How can a small protein grip a surface where greasy side chains lie among charged ones and exposed loops? The copper chaperone PCu(A)C from Piscirickettsiaceae poses this problem: its strands mix methionine with arginine and lysine, beside a proline-rich loop.

Target sequence: MRLNALHKLTLAAAVALSATTLPVQANDADQITVDAPYVREVPPGAMATGSFMVFHNRSDQTISLVKAGSEVANRVELHTHIHDNGIMKMREIEKIDIPAHGTTELKPGGLHIMLIDMPRIMQAGEDVTLTLQFSDGSKKTVTAPVQSMRGGHSGHKNMKHSMH

Starting minibinder, 90 residues: EAKWALIKAKNVTKEEVLEKIFELGEELFGELDDEDKELFEEAFEEMNIDVDDSDEWIFSEAPLDFDGNEVLLGVMKDPKGKMNIWLEKD

All structures and binding changes here are computational predictions, not laboratory measurements.

At the start, binder W57 and F59, on the second strand, lie against target M90. Binder W4 and W86 meet the target loop around P44, while binder acids pair with target R40, R75, K89, R91 and R150. This sequence serves as the first lead.

## Design 1: E61D

Binder E61 forms a salt bridge with target R40, and E61D shortens it by one carbon. Predicted binding is about the same, so the lead stands. In a shifted pose, D61 gives up R40 and hydrogen-bonds to target S162, which may compensate.

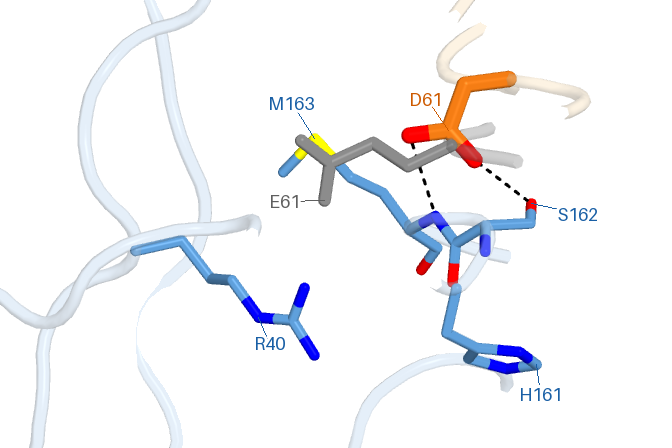
E61D with target R40, H161, S162 and M163; the old side chain is gray, the new one orange and target residues blue. In every panel, a dashed line is a polar contact in that particular model; a bond that most other predictions lack is treated as absent in the text.

## Design 2: D53N and E70D

D53N neutralizes a binder loop residue that pairs with target K89, while E70D shortens a third-strand residue with no stable target contact. The design is predicted to bind more tightly and becomes the current lead. Neither new residue holds a contact, but the pose shifts and binder W4 gains target E41, V42 and P43. The benefit may be indirect, and neither swap can claim it alone.

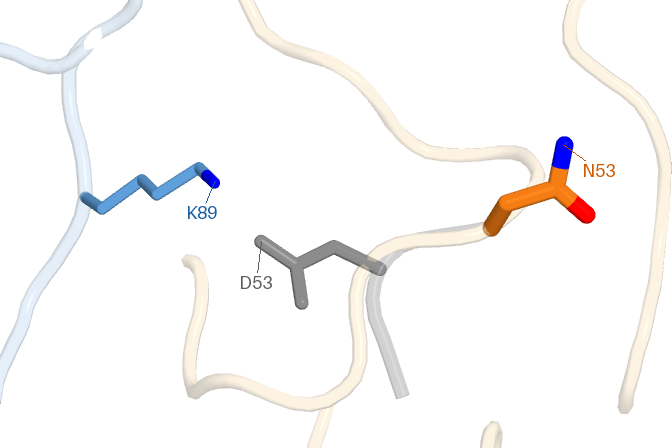
D53N beside target K89.

## Design 3: K82E

K82E reverses the charge of a fourth-strand residue that grazes target M47. Predicted binding hardly changes, and the swap is dropped. E82 rests more fully on M47, apparently to little benefit.

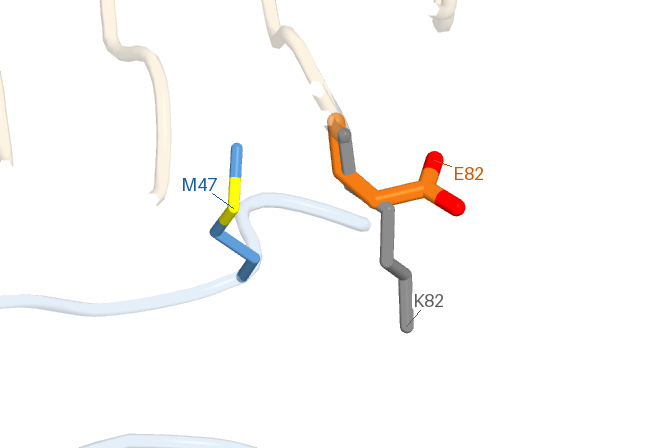
K82E beside target M47.

## Design 4: E61D and D90L

E61D again shortens the partner of target R40, and D90L makes the binder's last residue, which has no regular target contact, hydrophobic. The pair is predicted to bind far more weakly and is discarded. D61 keeps the salt bridge and L90 brushes target R150, but the pose moves, costing binder W4 and L6 contacts along target E41 to P43. Since E61D was tolerated in the starting sequence, D90L or the combination may be responsible.

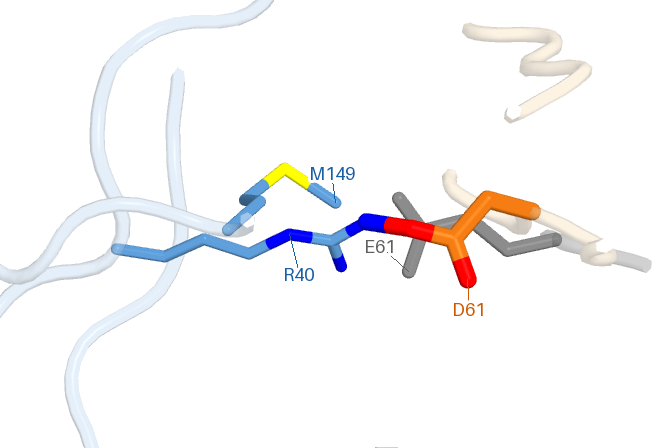
E61D with target R40 and M149.

## Design 5: W57M and M83F

Binder W57 lies against target M47, A48, H79, M90, M114 and I116, and shares a backbone hydrogen bond with M90. W57M removes its rings, while M83F enlarges a fourth-strand residue that skims target M47. Predicted binding is far worse, and the lead stays. M57 retains only I116, and F83 has no lasting contact. A thin, flexible chain probably cannot cover the patch as an indole does, though the two swaps are not separated.

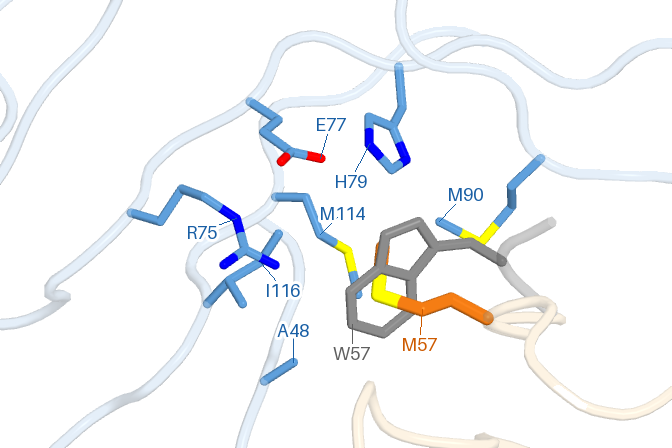
W57M with target A48, H79, M90, M114 and I116.

## Design 6: A2L and D70Y

These swaps enlarge binder A2, near the amino terminus, and D70, on the third strand; neither consistently touches the target. The design is predicted to bind much more weakly and is set aside. L2 reaches target P43, and Y70 grazes target R150 and H161. The added bulk may displace the binder, whose W4 loses target E41 and V42 while L6 loses P43.

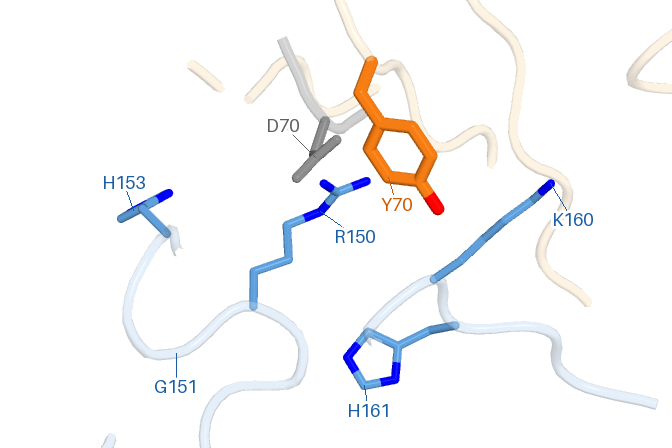
D70Y with target R150, H153, K160 and H161.

## Design 7: I58V and D70E

I58V trims a second-strand residue in faint contact with target M90, and D70E restores glutamate where aspartate has no settled partner. With predicted binding essentially unchanged, the lead remains. V58 still only skims M90, and E70 lies against target R150. This hints that the length of the acid at position 70 matters little.

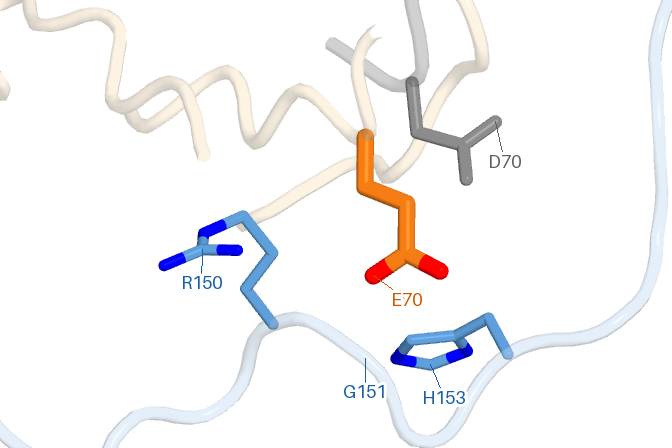
D70E with target R150, G151 and H153.

## Design 8: F59L and E61D

Binder F59 contacts target R40, T49, M90 and M114. F59L removes its ring, and E61D shortens the nearby acid paired with R40. The result is predicted to bind far worse and is not kept. D61 preserves the salt bridge, but L59 loses R40 and T49, and the pose shifts. Loss of the broad aromatic face is a plausible cause, although E61D may contribute.

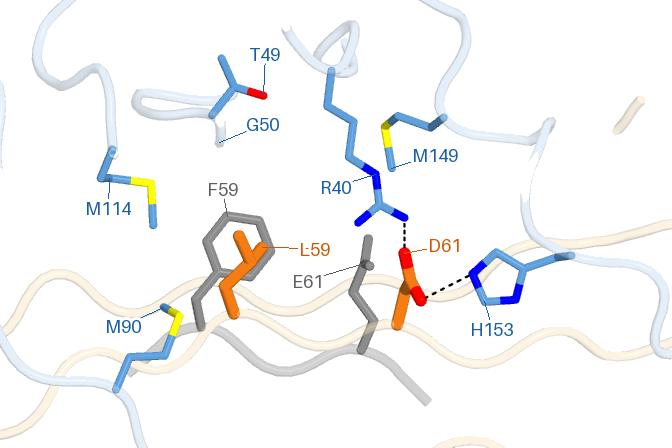
F59L and E61D with target R40, T49, M90 and M114.

## Design 9: I49T and D90V

I49T puts a polar group on a binder loop that lightly touches target I87 and M88; D90V replaces the unengaged terminal acid. Predicted binding stays level, and neither swap is retained. T49 brushes I87, while V90 rests on target R150. A hydrophobic terminus can evidently be tolerated, so hydrophobicity alone is unlikely to explain design 4.

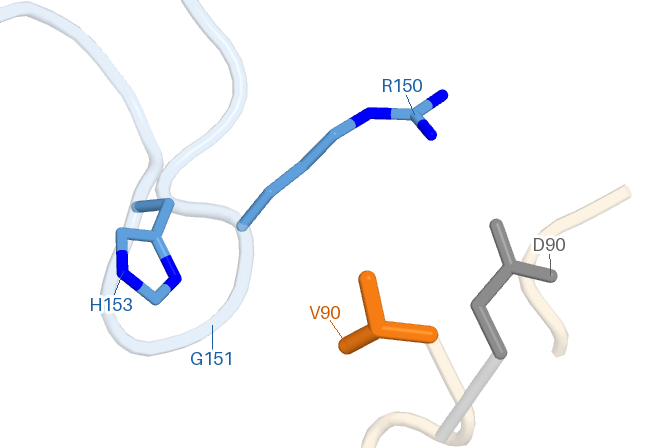
D90V with target R150, G151 and H153.

## Design 10: I58Q and N84D

I58Q makes the binder residue grazing target M90 polar. N84D adds charge to a fourth-strand residue that touches target A46 and M47 and hydrogen-bonds to the M47 backbone. Together they are predicted to bind better, giving a new current lead. D84 keeps the same contacts, and Q58 skims target I87 through M90. The pose adjusts: binder K8 hydrogen-bonds to the backbone of target G45 and binder M76 reaches target M114, while F59 loses target T49 and M114. This reseating may explain the gain, which cannot be assigned to either swap.

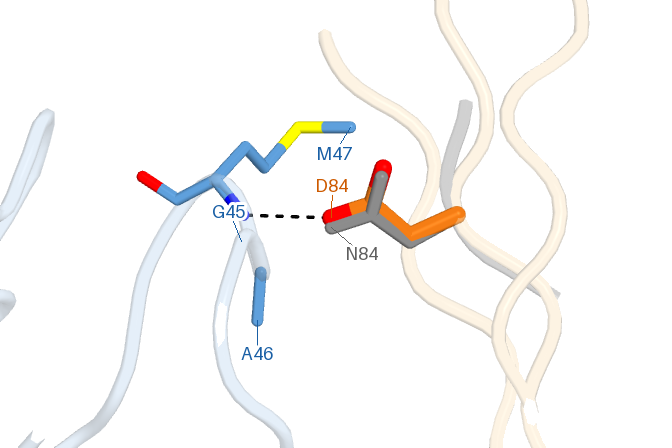
N84D with target G45, A46 and M47.

## Design 11: S54K and F59I

S54K places a positive charge on a binder loop just touching target K89. F59I replaces the ring, now against target R40 and M90, with a branched chain. The design is predicted to bind more weakly, so the lead holds. K54 finds no stable partner, and I59 keeps only M90. As with leucine, losing the ring's contact with R40 may hurt; repulsion between K54 and K89 is also possible.

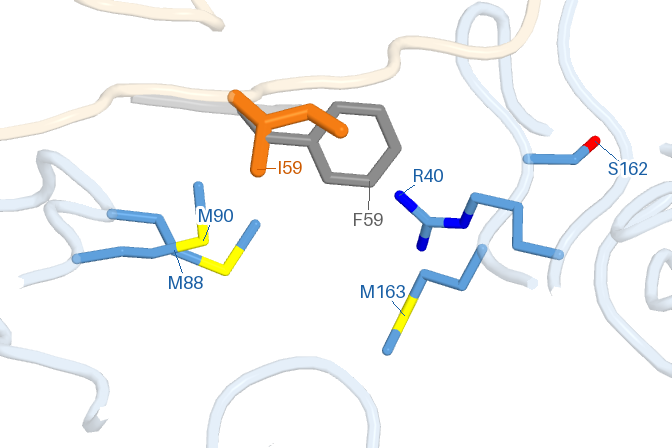
F59I with target R40, M88 and M90.

## Design 12: L6I

Binder L6, on the first strand, sits against target P43 and A46, and L6I moves its branch point. The swap makes no real difference to predicted binding and is left behind. I6 touches the same residues, suggesting that either shape fits.

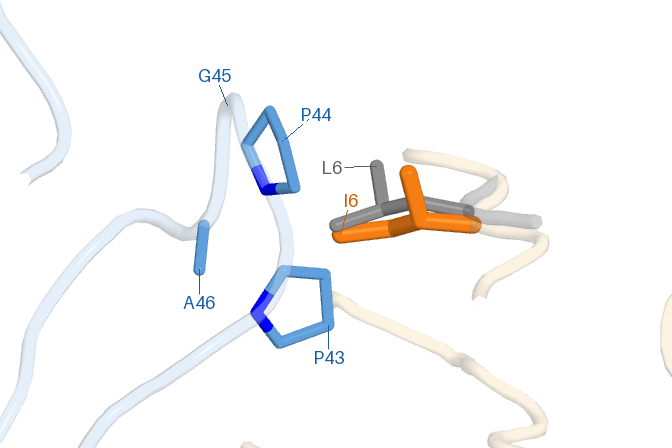
L6I with target P43, P44, G45 and A46.

## Design 13: N48H

N48H replaces a binder loop amide that hydrogen-bonds to the backbone of target G86. Predicted binding is comparable, and the lead is unchanged. H48 loses the bond and only brushes target G86 and I87. That bond may be worth little, perhaps because water can replace it.

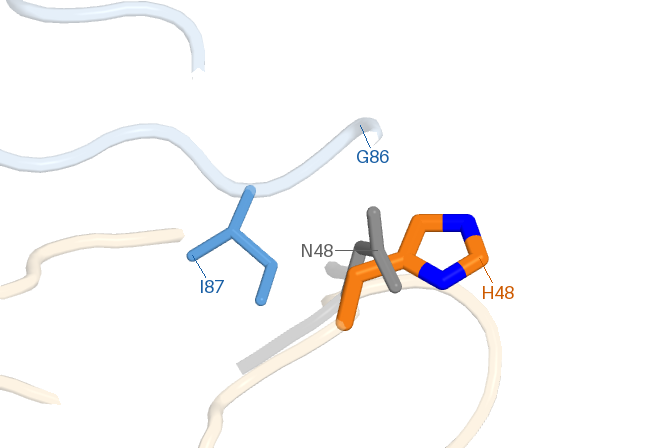
N48H with target G86 and I87.

## Design 14: W57F and E61L

W57F shrinks the binder ring covering the patch around target M90, and E61L removes the charge paired with target R40. This combination is predicted to bind worse and is dropped. F57 keeps the backbone hydrogen bond and much of the patch but loses target M47 and A48. L61 touches target R40 and M149 without a salt bridge. Reduced coverage, lost charge pairing or both could account for the decline.

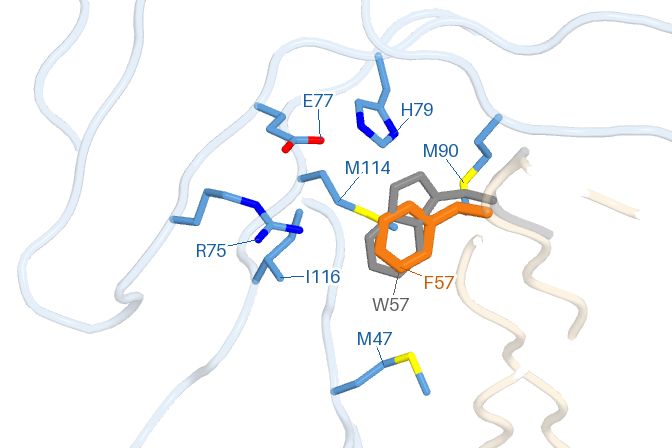
W57F with target M47, H79, M90, M114 and I116.

## Design 15: F59W

F59W enlarges the binder ring lying against target R40 and M90. The design is predicted to bind more tightly and takes over as the current lead. W59 keeps both contacts and adds target V42, T49, G50, M114 and M163. Salt bridges also appear from binder K3 to target E41 and binder D50 to target K89. This lone swap earns the credit, probably because the indole fills space that phenylalanine leaves open.

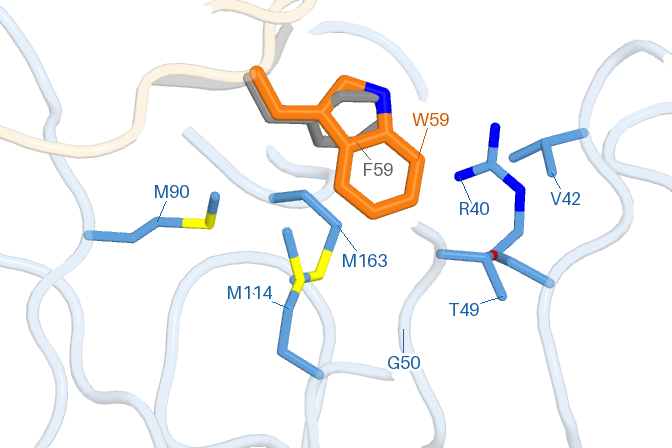
F59W with target R40, V42, T49, G50, M90, M114 and M163.

## What the target wants

The best design overall is design 15, which carries D53N, I58Q, F59W, E70D and N84D. It is predicted to bind far better than the start, with a confidently modelled interface.

Final sequence: EAKWALIKAKNVTKEEVLEKIFELGEELFGELDDEDKELFEEAFEEMNIDVDNSDEWQWSEAPLDFDGNDVLLGVMKDPKGKMDIWLEKD

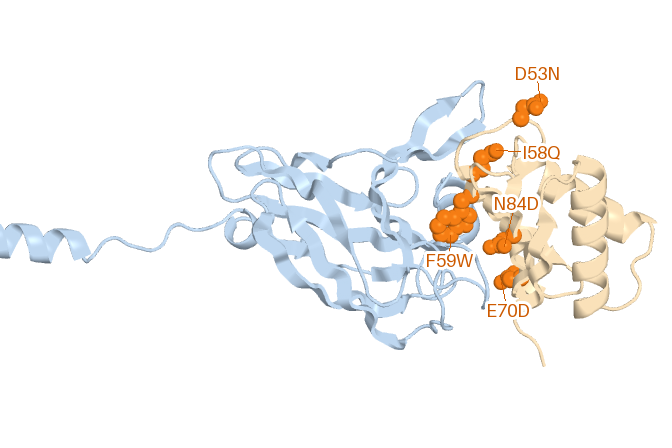
The final complex, with the target pale blue, the binder pale orange and side chains that differ from the start as orange spheres.

The predictions favor broad aromatic side chains at binder positions 57 and 59, with tryptophan at both covering the surface around target M90 and M114. The evidence is cleanest at 59. They also favor nonpolar cover for the target's proline loop, supplied by binder W4, W86 and either leucine or isoleucine at 6.

Around this core, the favored design sets binder acids D50, E56, E61 and E88 against target K89, R91, R40 and R150, respectively. Not every polar contact seems necessary, since those of binder D53 and N48 are lost without a net predicted penalty. Binder N53 with D70, and Q58 with D84, are supported only as pairs.

The predictions argue against smaller side chains at 57 or 59, and against adding bulk at 2 and 70 together, though these warnings all come from double swaps. Peripheral changes deserve particular caution when they pull binder W4 and L6 away from target E41 to P43, a shift that repeatedly accompanies much weaker predicted binding.